User: The target is (4S)-4-hydroxy-5-phosphonooxypentane-2,3-dione isomerase from Pseudomonadota.

Target sequence: MTRFAILVTITLKPGMAEEFKPHILANAEAAVRNEADCHQFNVLQSENDPDTFFLYEVYTDSAALAVHRETPHYKKCRADIGDMVAKRNIQPVIMLNP

Starting minibinder: NEKKEEEEDDRELAEAIFSNLEQNKSPDYLVRIIAVLIESKKFEILDQLKEKTKEMGLLEAFLEALFEASILAIKKAAQ

Reply: All structures and binding effects here are a prediction model's best guesses, not measurements.

User: Binder L13, in the first helix, rests against target L65 and A66. Rate L13F: helps, hurts, or neutral?

Reply: It hurts badly, by prediction. F13 also reaches target R69, which gains a salt bridge to binder D10 but loses one to E12. The binder's E5 bridge and A16 contact also disappear, suggesting the bulky ring displaces the helix.

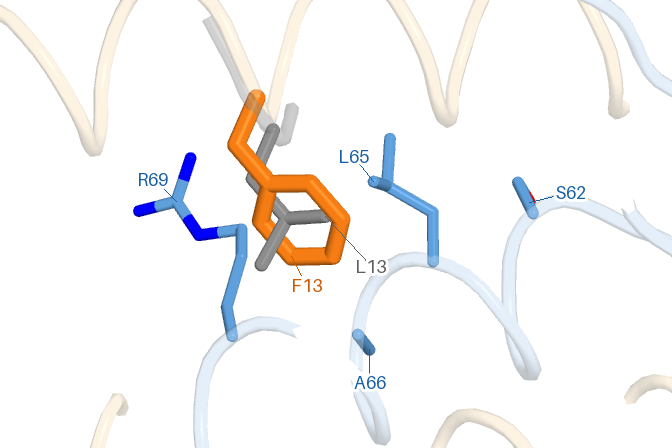
L13F beside target S62, L65, A66 and R69, with the old side chain gray, the new orange and target residues blue. Dashes in these pictures mark polar contacts in a single prediction; only those that persist from model to model count as bonds in the text.

User: Does the binder attach better with L13R replacing that same leucine?

Reply: No, it is predicted to attach far less well, with no reliable binding arrangement. A long, charged side chain probably suits this nonpolar patch poorly, especially near target R69.

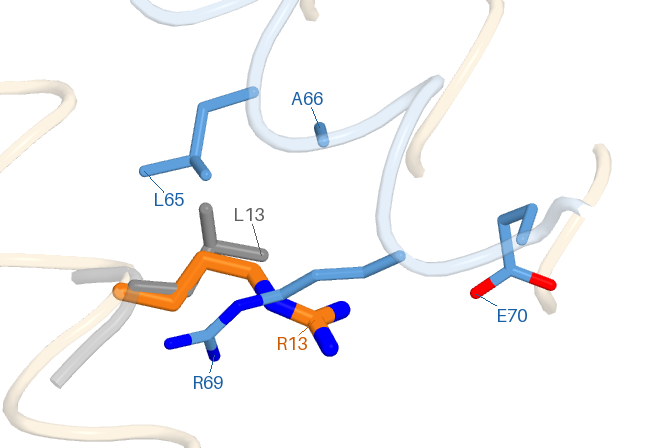
L13R laid onto the earlier pose, with target L65, A66, R69 and E70.

User: Binder N20 touches target F4 and hydrogen-bonds to S62's side chain and backbone. Binder R32, in the second helix, pairs with target D37 and D61 and touches A63. Is N20T+R32Y beneficial?

Reply: No, it is predicted to be highly detrimental, and the model cannot place the mutant confidently. Threonine lacks asparagine's amide and tyrosine lacks arginine's charge, so either change could be responsible.

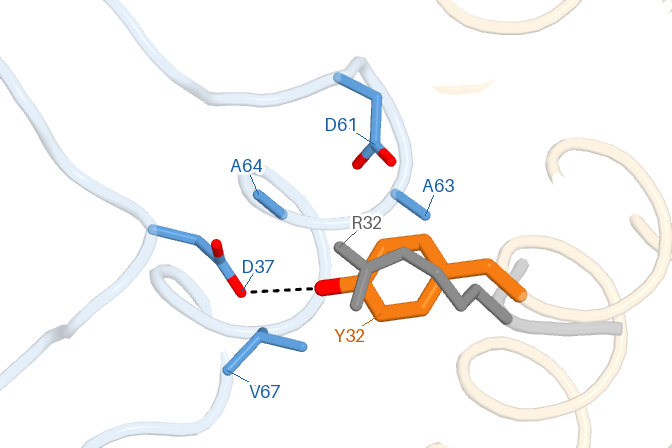
R32Y with target D37, D61, A63, A64 and V67.

User: Binder A16 touches target F4, as does the hydrogen-bonding N20. A16Y+N20L: keep or toss?

Reply: Toss; predicted binding worsens sharply, and no convincing complex emerges. Leucine cannot make the amide's hydrogen bonds, and tyrosine may be too large, but their effects are inseparable here.

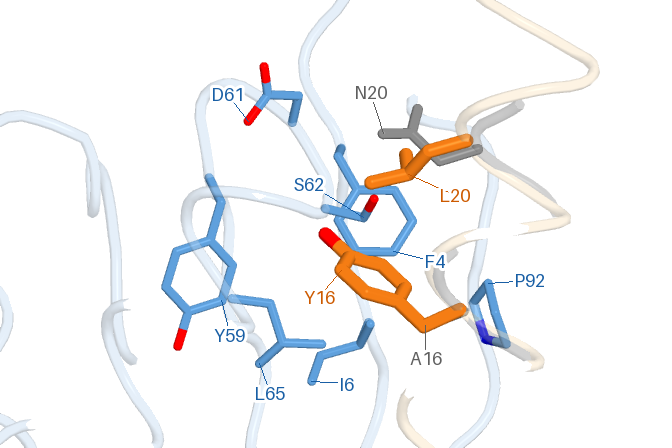
A16Y+N20L laid onto the earlier pose, with target F4, I6, Y59, D61, S62, L65 and P92.

User: Binder E12 forms salt bridges with target R69 and R88 and touches I90, while A16 meets F4. How would binding shift with E12L+A16Q?

Reply: It would likely weaken greatly; the modelled placement is unreliable. Removing the charge that pairs with the arginines could be costly, as could putting a polar amide against a nonpolar surface.

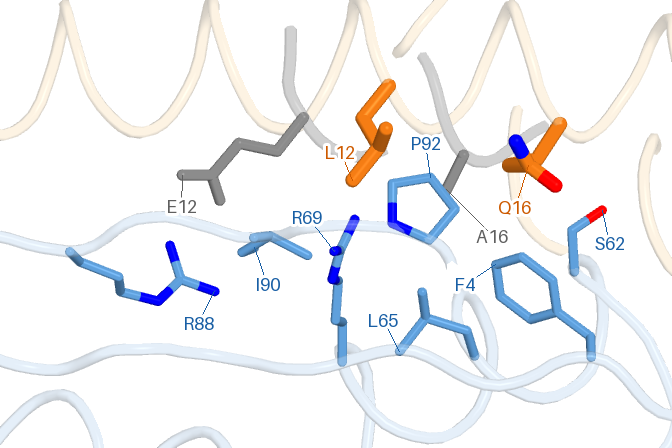
E12L+A16Q with target F4, S62, L65, R69, R88, I90 and P92.

User: Binder I17 grazes target S62, and binder S40, in the second helix, touches target E70. Does I17L+S40Q help or hurt?

Reply: It is predicted to hurt. L17 settles against S62, while Q40 touches E70 and A66 and hydrogen-bonds to A66's backbone. Binder V36 loses contact with A66, so the added contacts may come at a neighbor's expense.

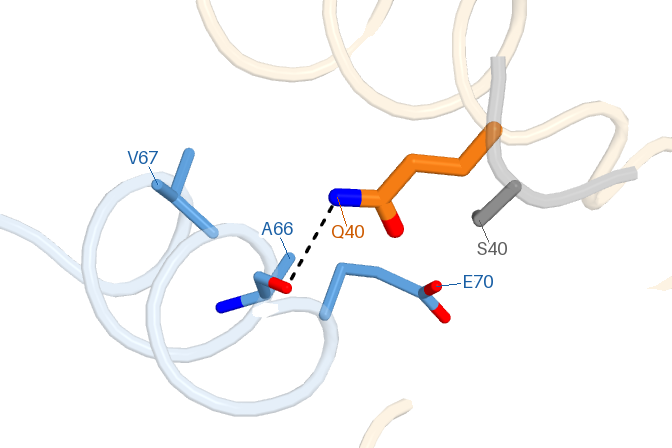
S40Q with target A66, V67 and E70.

User: Binder Y29, in the second helix, lies against target D61 and hydrogen-bonds to S62. Is attachment better after Y29F?

Reply: Yes, much better in the prediction, and this mutant becomes the parent sequence. F29 keeps the D61 contact but loses the hydrogen bond, and binder A16 eases away from target F4. The hydroxyl may fit awkwardly, though the contacts alone do not explain the gain.

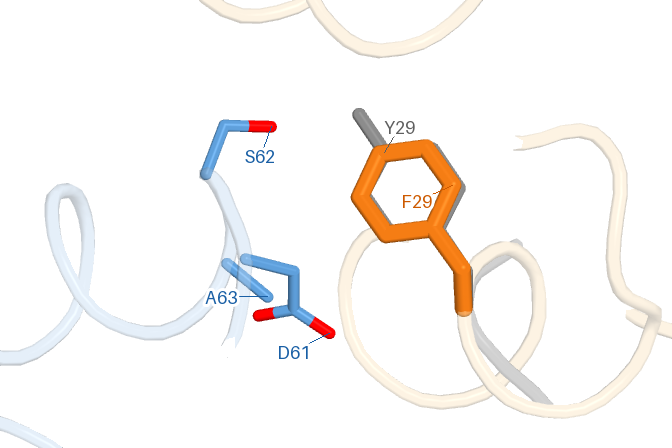
Y29F with target D61, S62 and A63.

User: Binder E12 still pairs with target R69 and R88, and F29 touches D61. Can E12F+F29Y be regarded as beneficial?

Reply: No, it is expected to be strongly detrimental. F12 spreads over target F4, I6, L65, I90, Q91 and P92, but the salt bridges vanish and binder L13, S19 and N20 lose contacts. Y29 regains its bond to S62. Since that reversal undoes a large gain, F12 cannot be blamed alone.

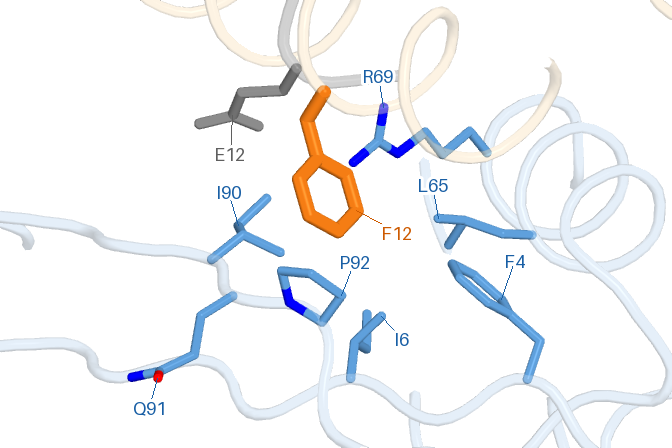
E12F with target F4, I6, L65, R69, I90, Q91 and P92.

User: Binder A16 now only skims target F4, S62, L65 and P92, and S40 touches E70. Keep or toss A16L+S40T?

Reply: Keep; predicted binding improves, making this the parent sequence. L16 nestles against target F4, L65, I90 and P92, while T40 simply retains the E70 contact. Leucine filling a nonpolar hollow is the likelier cause, although neither change is tested alone.

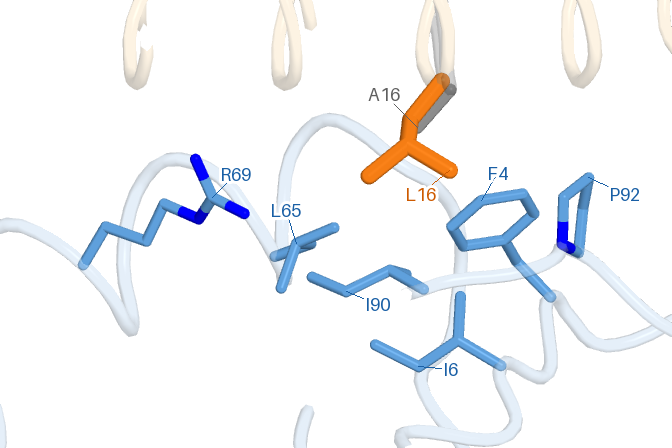
A16L with target F4, I6, L65, R69, I90 and P92.

User: Binder L13 sits on target L65 and A66, and R32 pairs with D37 and D61. What would L13V+R32W do to binding?

Reply: It would probably weaken severely, with no dependable docking predicted. Valine may be too short for leucine's patch, and tryptophan cannot form salt bridges. Either could suffice.

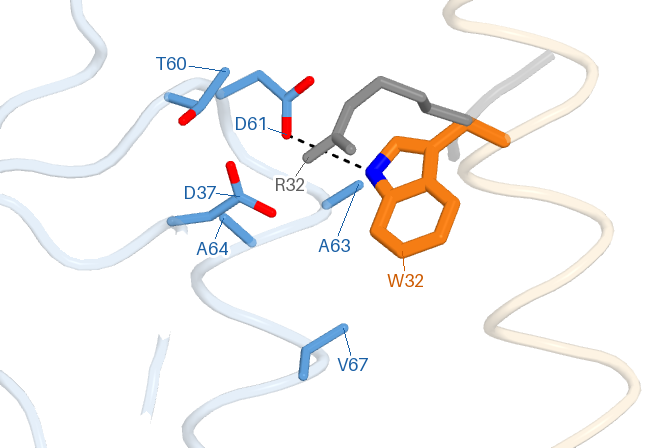
R32W with target D37, T60, D61, A63, A64 and V67.

User: Binder E5, early in the first helix, pairs with target R78, and N20 contacts F4 and S62. How do you rate E5R+N20S?

Reply: It hurts, according to the model. R5 touches target G82 but brings a positive charge near R78. S20 keeps a hydrogen bond to S62 while losing the backbone bond and the F4 contact. Repulsion and shorter reach plausibly both contribute.

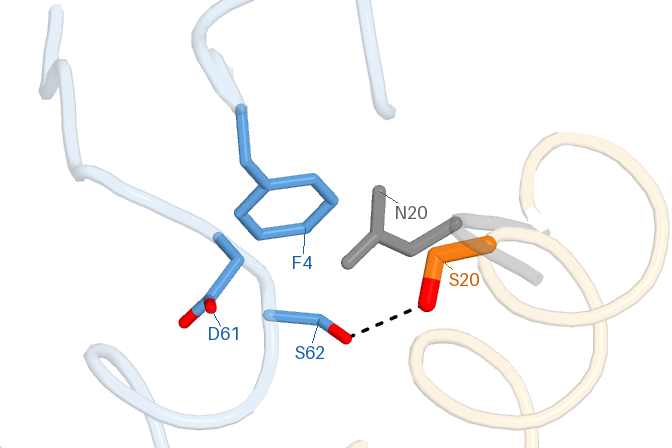
N20S with target F4, D61 and S62.

User: Binder F29 touches target D61, and binder I33, a helical turn along, touches A63. Does F29M+I33M attach better?

Reply: No, the prediction is that it attaches less well. The methionines keep those partners, although binder L16 loses target L65. Flexible chains may pack less firmly, but the contacts offer little explanation.

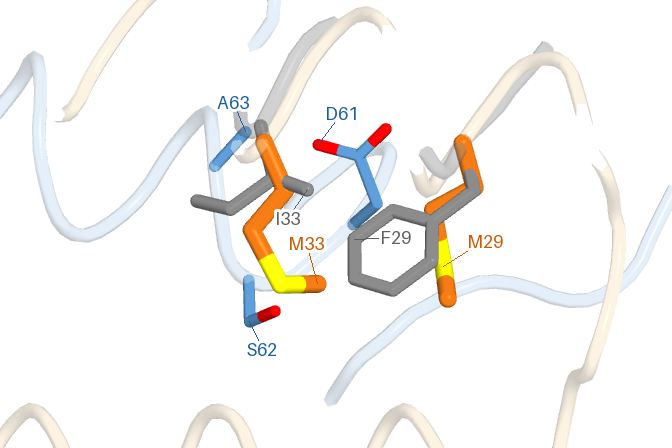
F29M+I33M with target D61, S62 and A63.

User: Binder D9 has a salt bridge to target R78 and a backbone hydrogen bond with R69. L16 contacts target F4, L65, I90 and P92. Is D9N+L16F beneficial?

Reply: No, it is computed to be very detrimental. N9 keeps the R69 bond and hydrogen-bonds to target Y74, but forfeits the salt bridge. F16 retains leucine's partners, while binder N20 loses its packing against F4 and S62. Lost charge, crowding by the ring, or both may be responsible.

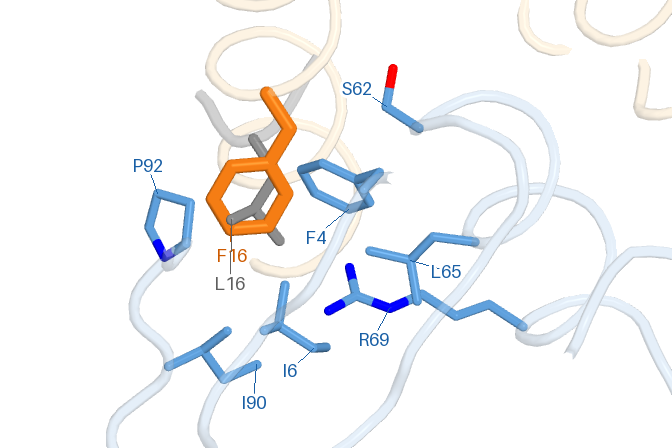
L16F with target F4, I6, S62, L65, R69, I90 and P92.

User: Back to binder F29, against target D61. F29H: keep or toss?

Reply: Either; predicted binding is about the same, so the parent sequence stays. H29 touches D61 and hydrogen-bonds to target S62, while binder N20 gives up a bond to that serine. This may be an even trade, and it suggests the position tolerates a polar ring.

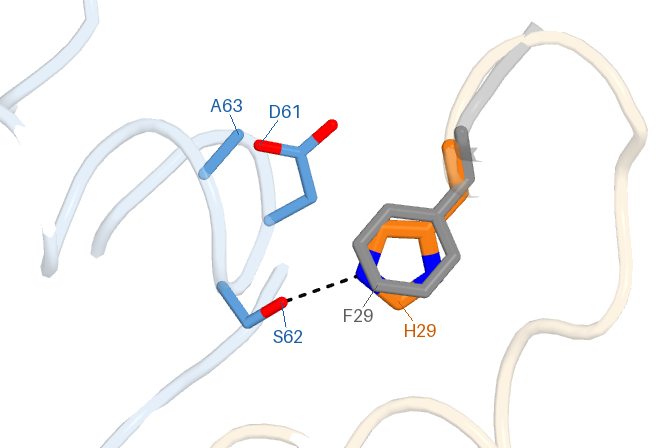
F29H with target D61, S62 and A63.

User: Binder I33 rests on target A63. How would binding respond to I33V?

Reply: It would probably hardly shift, and the parent sequence is retained. V33 still reaches A63, although binder R32 no longer does. Isoleucine's extra carbon seems dispensable.

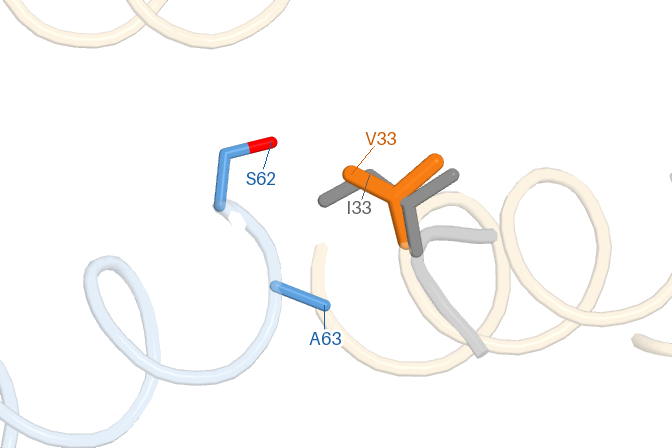
I33V with target S62 and A63.

User: Binder V36, in the second helix, meets target A66 and V67, and binder K42, in a loop, just brushes E70. Is V36I+K42R helpful, harmful or neutral?

Reply: Harmful, the model predicts. I36 keeps valine's partners and R42 gains a salt bridge to E70, yet binder L16 loses target L65. Extra bulk might tilt the binder, but the cause is unclear.

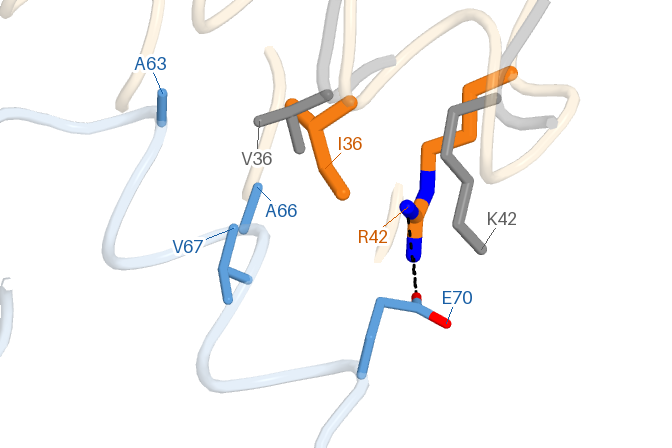
V36I+K42R with target A63, A66, V67 and E70.

User: Which design is best overall?

Reply: The one carrying A16L+Y29F+S40T, predicted to bind far better than the start, with a confidently modelled interface.

Final sequence: NEKKEEEEDDRELAELIFSNLEQNKSPDFLVRIIAVLIETKKFEILDQLKEKTKEMGLLEAFLEALFEASILAIKKAAQ

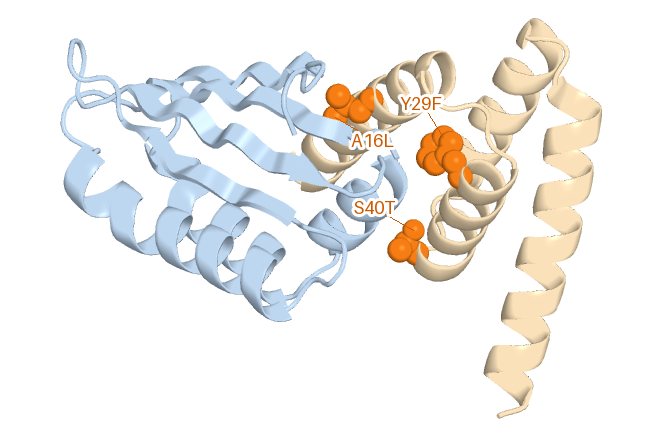
The final complex, with the target pale blue, the binder pale orange and side chains that differ from the start as orange spheres.

User: What does this target want from a binder?

Reply: The predictions favor a first helix with leucine at 13, against target L65 and A66, and at 16, against target F4, L65, I90 and P92. Around them, binder E5, D9 and E12 offer negative charges to target R78, R69 and R88, and N20's amide bonds to target S62.

On the second helix, they favor phenylalanine or histidine at 29 against target D61, arginine at 32 for target D37 and D61, and isoleucine or valine at 33 over target A63. Binder V36 and T40 cover target A66, V67 and E70.

They disfavor phenylalanine or arginine at 13 and tyrosine at 29. Mutants that remove the paired charges, replace N20 or put an aromatic ring at 16 also fare worse, though that evidence comes only from combined changes. Added contacts alone are a poor guide, since several mutants gain them while predicted binding falls.